Scientist: The target is large ribosomal subunit protein uL11 from Akkermansia muciniphila: MAKEITKIIKLQINAGAANPSPPVGPALGQAGVNIMAFCKEFNAATQKQAGDLLPTVITVYKDKSFSFITKQPPGSVLLKKAAGVASGSGEPNKKKVATLSKAKLMEVVNTKLPDLNTKDPERAARILAGQARQMGIEVEGM

The starting nanobody, numbered sequentially along its chain, is: DVQLVESGGGLVQPGGSLRLSCAASESIASWNDAAWYRQGPGEQRELVAVIDSDGDTWYADSVKGRFTISRDNAKNMVYLLMSNLRPEDTAVYYCNRAYGKPWGQGTQVTVSS

Backbone model:
């Protein structure tokens, strides 16, 4: 496309829950972007991912139009969720051993695959298993 | 610099209604998002309502169902119809384009029996 980019905005936005309040409103308002239009499009595009905090890259063009992409949550967040690590106090658990089944690992793999540098599910599994071990999460069958 | 003049505030009993008006010194037709904010005693200014150029609206949860924002681009006016007012709505109310500057002086709304 030939549109000239004037700004890139990176935010973490809850799926389906974008609204004109901070942090979305100030970032887009200062860039001259139609805040309500973004919120409606983002919420429609992410409605099925409710409950997820999505890294979002918003491209602002010279005519004040926008486009955006979303990325999946960080691998560490997905792995903790899949392993059932404590709901609300997970940070002190770095030394705590948890076990993640291979089936649950592959669920994380399928979610994260579009954001990884590989399209091979087995390589993605090894990458995410390595991340899990760094967090004290043992992966079954690895 | 844009000049913003808010008016229509006053003292009203709980359950009452007020209609706030905002006159802008520039054409608001170029505003994507027009907004009303409020600032209560000792509080930070908070966003309460937004209306975009297509007429779509958003309201803070604390005012949803009681407040109605509207805009009249031909008259360069933004309005806030406030119904079923509560003491918690007591604040200075400001209009602007969303996250715009500078601010006007605002209009005081006091809800007291």
């Amino acid at each position: 496309m030939a549109k000239e980019i004037t700004k890139i905005i990176k935010l973490q936005i809850n799926a389906g829950a974008a609204n004109p309040s901070p942090p979305v409103g100030p970032a887009l308002g200062q860039a001259g972007v139609n805040i309500m239009a973004f919120c409606k499009e983002f919420n429609a595009a992410t409605q099925k991912q409710a409950g997820d905090l999505l890294p979002t890259v918003i491209t602002v063009y010279k005519d004040k139009s926008f486009s955006f992409i979303t990325k999946q949550p960080p691998g560490s967040v997905l792995l903790k969720k899949a392993a059932g690590v404590a709901s609300g106090s997970g940070e002190p658990n770095k030394k705590k051993v948890a076990t993640l089944s291979k089936a649950k690992l592959m669920e994380v793999v399928n979610t994260k695959l579009p954001d990884l540098n590989t399209k091979d599910p087995e390589r993605a599994a090894r990458i995410l298993a390595g991340q899990a071990r760094q967090m004290g999460i043992e992966v079954e069958g690895m | 610099d844009v000049q913003l003049v808010e008016s229509g505030g006053g003292l009203v009993q709980p359950g009452g209604s007020l209609r706030l008006s905002c006159a802008a010194s520039e054409s608001i037709a170029s505003w994507n998002d027009a907004a009303w904010y409020r600032q209560g005693p000792g509080e930070q200014r908070e966003l309460v309502a937004v209306i975009d150029s297509d007429g779509d609206t958003w309201y803070a949860d604390s005012v949803k169902g009681r407040f109605t924002i509207s805009r009249d681009n031909a008259k360069n006016m933004v309005y806030l119809l406030m119904s079923n007012l509560r003491p918690e709505d007591t604040a200075v109310y400001y209009c602007n384009r969303a996250y715009g500057k500078p601010w006007g002086q605002g209009t005081q709304v006091t809800v007291s029996s």

Colleague: Every structure and change in binding we discuss is a prediction, not a measurement.

Scientist: What happens with the nanobody's Ala98 to Gly, in CDR3?

Colleague: Predicted affinity is far lower. Alanine only grazes target Ile35, and the glycine variant has no reliable bound model. Losing so little contact hardly explains it, so perhaps glycine makes the loop too flexible.

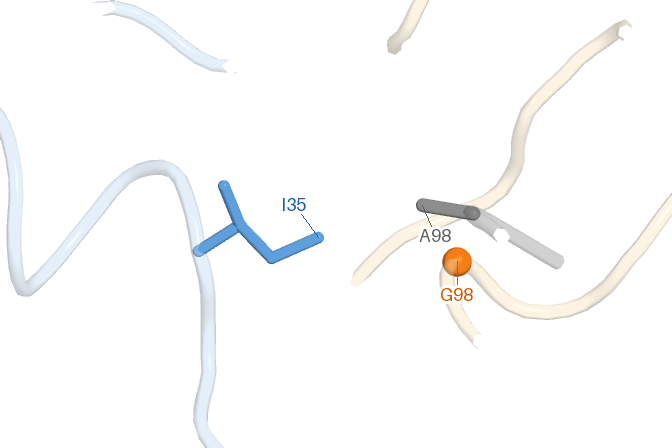
Binder Ala98 to Gly near target Ile35, with the old side chain gray, the new one orange and the target's residues blue. The close-ups each come from a single predicted structure, whose polar contacts are dashed; a bond that most other predictions lack is treated as absent in the text.

Scientist: And Asp52 to Tyr, in CDR2?

Colleague: It comes out far behind in the prediction. Aspartate rests against target Met36 and forms a salt bridge with target Lys40. Tyrosine is bulkier and uncharged, and no convincing complex emerges.

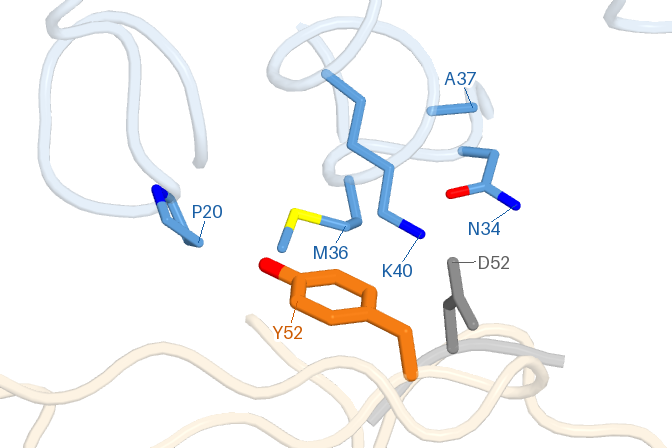
Binder Asp52 to Tyr, with target Pro20, Asn34, Met36, Ala37 and Lys40.

Scientist: How about Asp52 to Gln?

Colleague: The calculation strongly disfavors it, again without a trustworthy placement. Glutamine is polar but longer and neutral, so polarity alone seems insufficient beside target Met36 and Lys40.

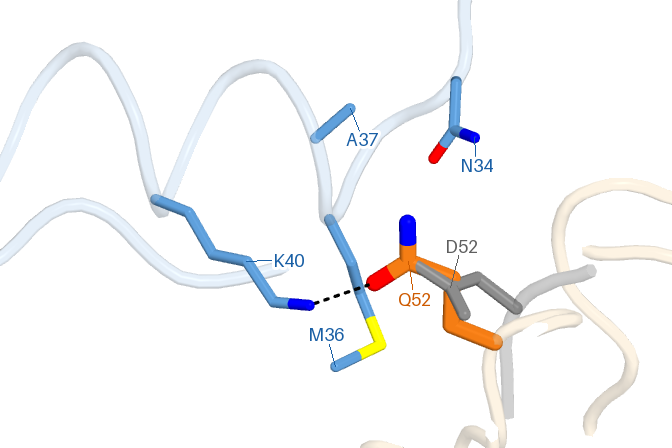
Binder Asp52 to Gln, with target Asn34, Met36, Ala37 and Lys40.

Scientist: What does Asp33 to Ile do in CDR1?

Colleague: Predicted affinity is lower. Aspartate lies against target Ile35 and hydrogen bonds to its backbone. Isoleucine's side chain cannot make that bond, and it only brushes target Ile35 and Met36.

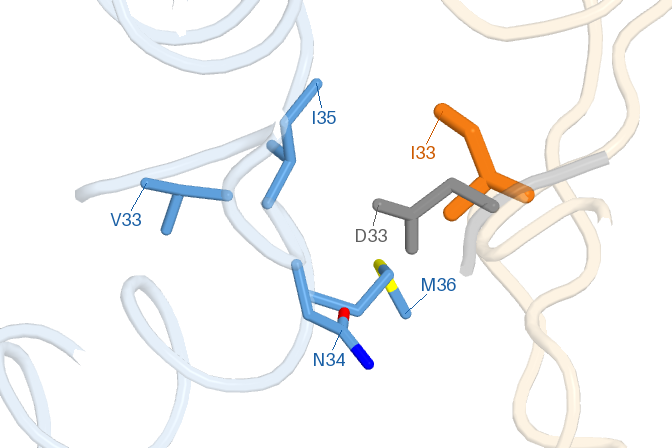
Binder Asp33 to Ile, with target Val33, Asn34, Ile35 and Met36.

Scientist: And Asp33 to Thr?

Colleague: The prediction is about level with the starting design. Threonine lightly touches target Asn34, Ile35 and Met36, while both the backbone bond and binder Asp52's salt bridge disappear. The contacts don't explain why this is tolerated, though its hydroxyl may suit a polar spot.

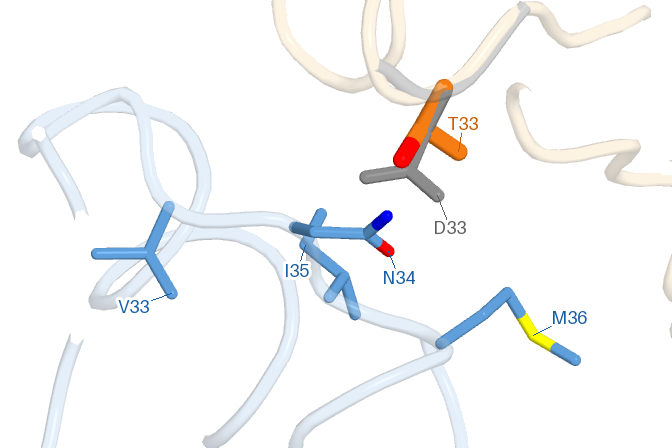
Binder Asp33 to Thr, with target Val33, Asn34, Ile35 and Met36.

Scientist: What about Asp52 to Phe?

Colleague: Predicted affinity is much lower, and the model cannot settle on a binding arrangement. Every replacement here is both larger and neutral, so size, charge or both could be responsible.

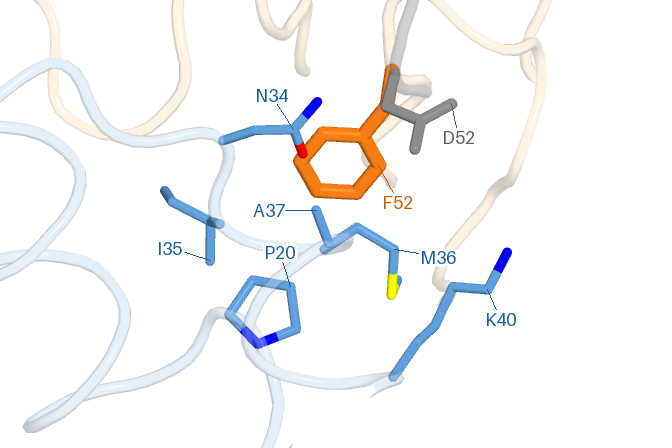
Binder Asp52 to Phe, with target Pro20, Asn34, Ile35, Met36, Ala37 and Lys40.

Scientist: How does Asp33 to Val fare?

Colleague: It comes out behind in the prediction. Valine sits against target Met36 but loses the bond to Ile35. Binder Asp54 gains a salt bridge with target Lys40 and binder Tyr99 reaches target Gly29, apparently without compensating.

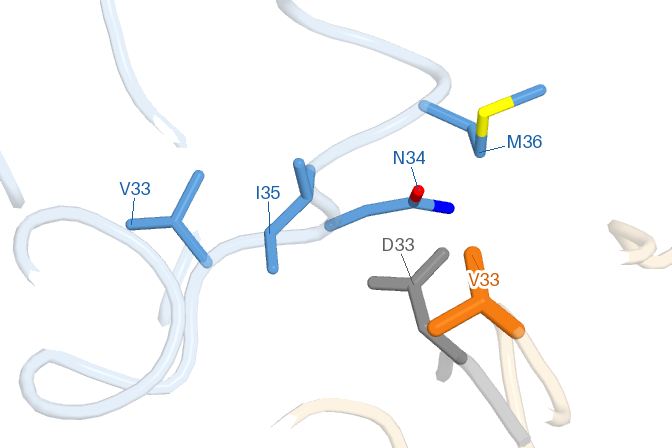
Binder Asp33 to Val, with target Val33, Asn34, Ile35 and Met36.

Scientist: And Asp33 to Leu?

Colleague: This swap is disfavored by the calculation. Leucine nestles against target Ile35 and Met36 without hydrogen bonding. Greasy contact seems a poor substitute for a polar group facing the target's backbone.

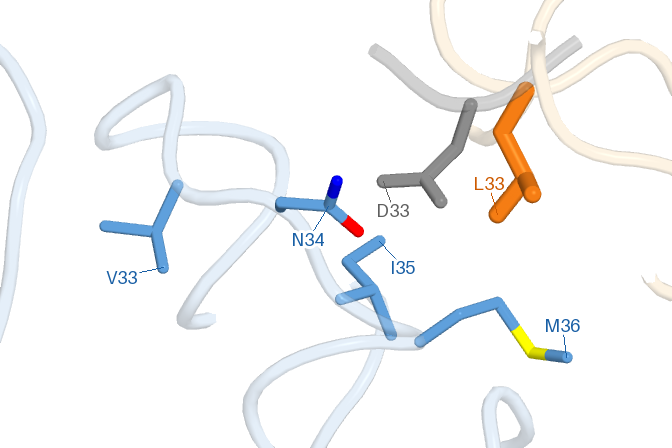
Binder Asp33 to Leu, with target Val33, Asn34, Ile35 and Met36.

Scientist: What comes of Gly100 to Arg, in CDR3?

Colleague: Predicted affinity is higher, and this variant becomes the current lead. Glycine makes no lasting contact, whereas arginine hydrogen bonds to the backbone of target Gly29 and lies against Gly32. Those glycines leave backbone accessible, which probably suits a long polar side chain.

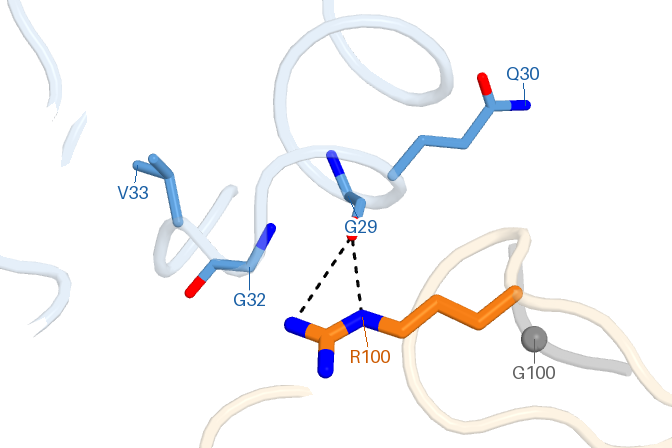
Binder Gly100 to Arg, with target Gly29, Gln30, Gly32 and Val33.

Scientist: With Arg100 in place, what about Asn32 to Leu in CDR1?

Colleague: It falls far behind the current lead in the prediction. Both side chains touch target Asn34, so the contacts offer no explanation. The amide might suit that polar neighbor or help shape the binder's loop.

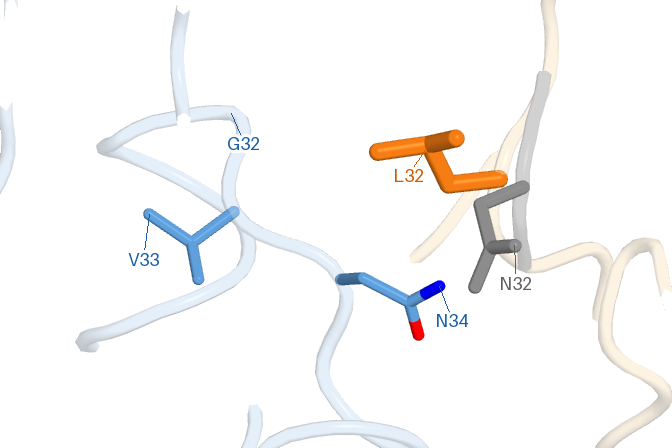
Binder Asn32 to Leu, with target Gly32, Val33 and Asn34.

Scientist: And Asp56 to Gln, in CDR2?

Colleague: Predicted affinity is lower. Aspartate forms a salt bridge with target Lys40, while glutamine merely skims target Met36. Binder Asp52 loses its salt bridge too, and binder Asp33 loses its backbone bond and packing with target Met36. The charge at 56 may help seat this whole patch.

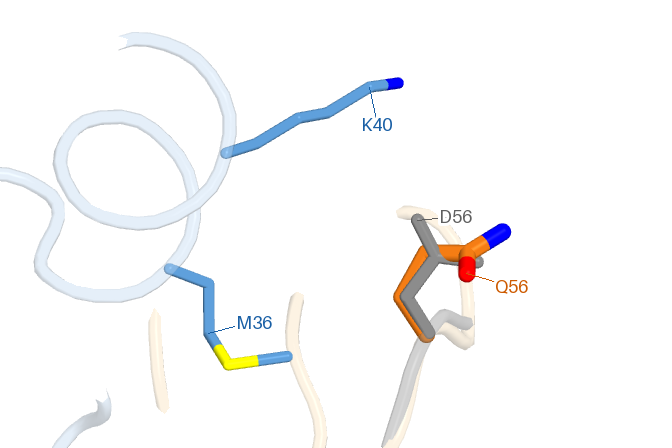
Binder Asp56 to Gln, with target Met36 and Lys40.

Scientist: What does Tyr99 to Arg do in CDR3?

Colleague: The calculation disfavors it heavily. Tyrosine lies against target Gly25, Pro26 and Ile35 and hydrogen bonds to the backbone of Pro20. Arginine yields no dependable complex, plausibly because a flexible, charged chain fits this nonpolar surface poorly.

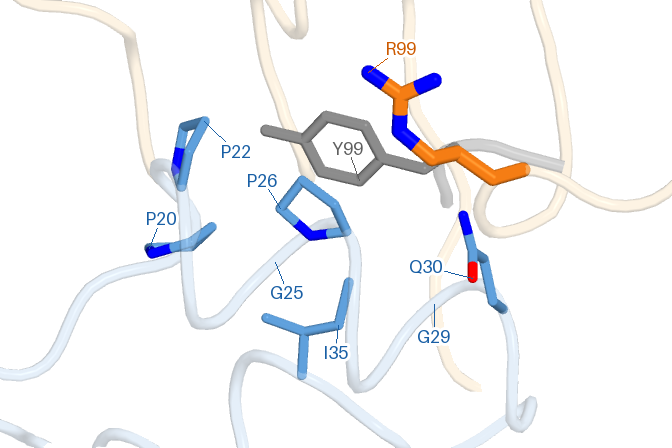
Binder Tyr99 to Arg, with target Pro20, Pro22, Gly25, Pro26, Gly29, Gln30 and Ile35.

Scientist: And Tyr99 to Phe?

Colleague: Predicted affinity is far lower. The ring keeps the same packing, but without the hydroxyl the bond to target Pro20 is gone. That suggests a polar group on the ring matters in this design.

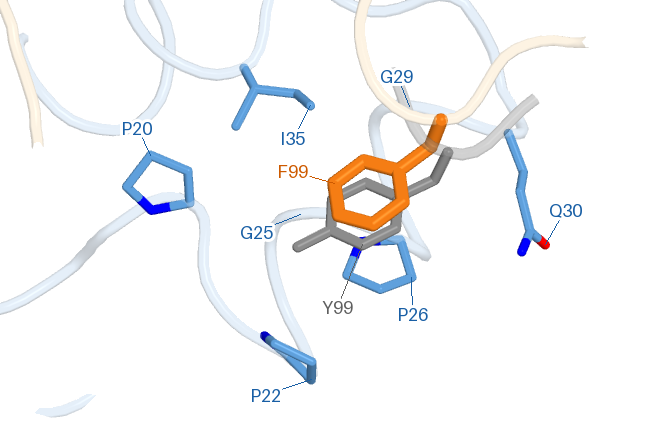
Binder Tyr99 to Phe, with target Pro20, Pro22, Gly25, Pro26, Gly29, Gln30 and Ile35.

Scientist: How about Asp33 to Asn?

Colleague: It comes out ahead in the prediction and joins Arg100 in the current lead. Aspartate bonds to the backbone of target Ile35 and Met36 in the previous lead; asparagine bonds to that of Val33 and Ile35, still packing against Ile35. An amide both donates and accepts hydrogen bonds, which probably suits this stretch.

Elsewhere, binder Asn32 gains a bond to target Gly32's backbone, binder Asp52 meets target Asn34, and binder Arg100 meets target Gln30. Asp52 loses its salt bridge, and binder Tyr99 loses its bond to target Pro20 and its contact with Ile35, so neither bond seems indispensable.

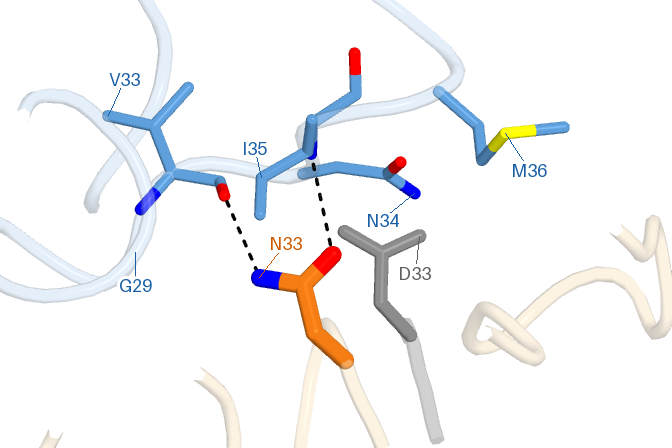
Binder Asp33 to Asn, with target Gly29, Val33, Asn34, Ile35 and Met36.

Scientist: From there, what about Arg100 to Lys?

Colleague: Predicted affinity is essentially unchanged, so arginine stays. It now lies against target Gly29 and Gln30, while lysine touches only Gln30. Arginine's particular head group appears unnecessary.

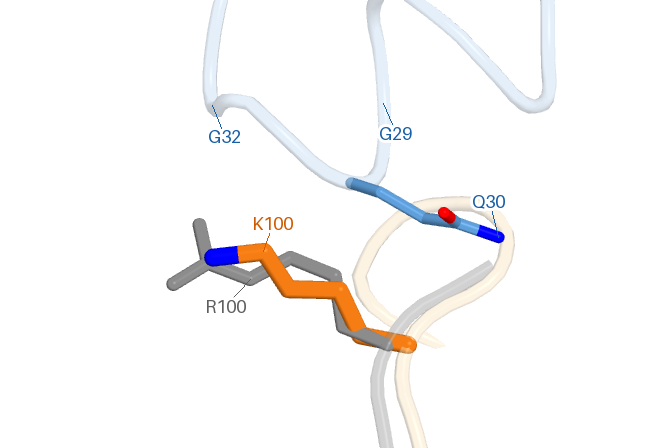
Binder Arg100 to Lys, with target Gly29, Gln30 and Gly32.

Scientist: And Arg100 to Gln?

Colleague: The calculation has no clear preference, and the current lead stands. Glutamine trades arginine's packing for a hydrogen bond to target Gly29's backbone. Reach and polarity seem to matter more than positive charge.

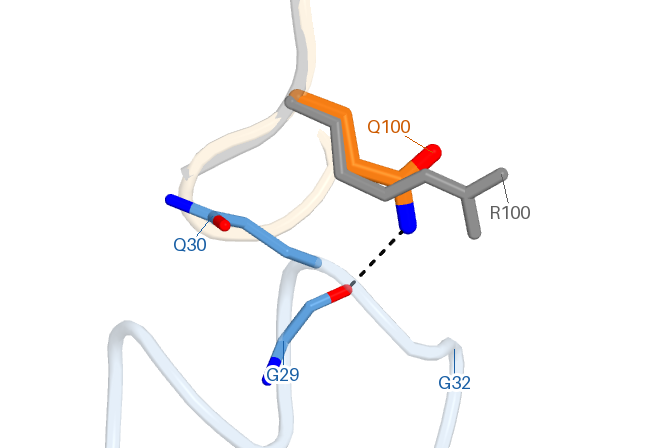
Binder Arg100 to Gln, with target Gly29, Gln30 and Gly32.

Scientist: What happens with Tyr99 to Trp?

Colleague: It roughly ties in the prediction, so tyrosine remains. Tryptophan keeps the packing on target Gly25 and Pro26, adds Pro22, and bonds through its own backbone to target Gln30. Binder Ala98 also meets target Gly29. Like tyrosine, it is a ring with a polar group, which may explain why it is tolerated.

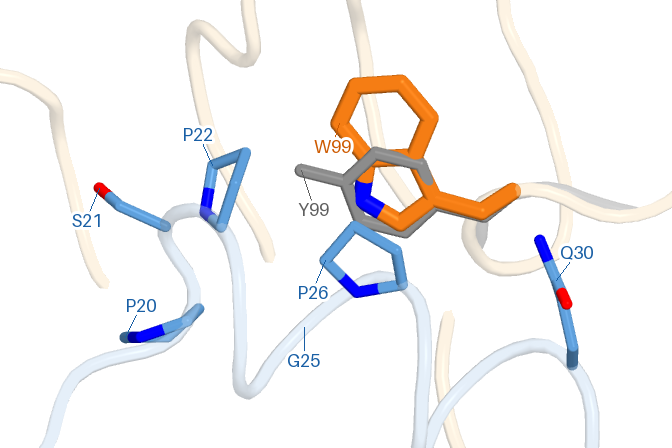
Binder Tyr99 to Trp, with target Pro20, Ser21, Pro22, Gly25, Pro26 and Gln30.

Scientist: Which design is best overall?

Colleague: The one carrying Gly100 to Arg and Asp33 to Asn. Its predicted affinity is far higher than the starting design's, with moderate confidence in the modelled interface. Its sequence is: DVQLVESGGGLVQPGGSLRLSCAASESIASWNNAAWYRQGPGEQRELVAVIDSDGDTWYADSVKGRFTISRDNAKNMVYLLMSNLRPEDTAVYYCNRAYRKPWGQGTQVTVSS

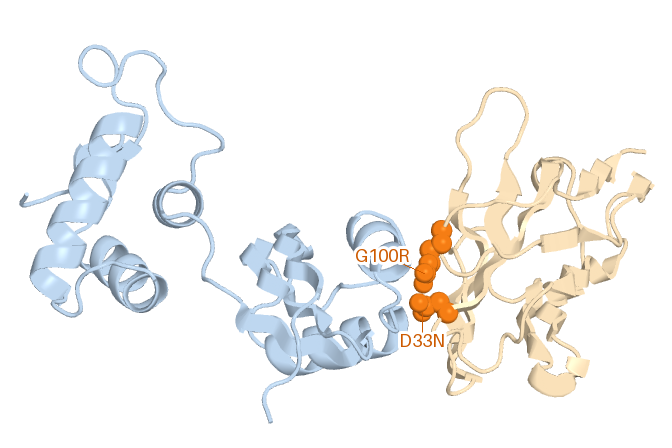
The whole final complex, with the target pale blue, the binder pale orange and side chains that differ from the start as orange spheres.

Scientist: So what does this target want from a binder?

Colleague: The predictions favor small polar residues facing the target's backbone from Gly32 to Ile35, with asparagine at binder positions 32 and 33. Near target Met36 and Lys40 they favor aspartate at 52 and 56, although only Asp56 keeps its salt bridge in the final model. Target Gly25 and Pro26 suit an aromatic ring with a polar group at 99, and target Gly29 and Gln30 suit a long polar side chain at 100, charged or not. Binder Leu47, Val50 and Trp58 cover target Pro20, with Trp58 also on Met36, but no swap tests them.

The calculations argue against aliphatic side chains at 32 or 33, larger neutral replacements for either aspartate, glycine at 98, and arginine or phenylalanine at 99.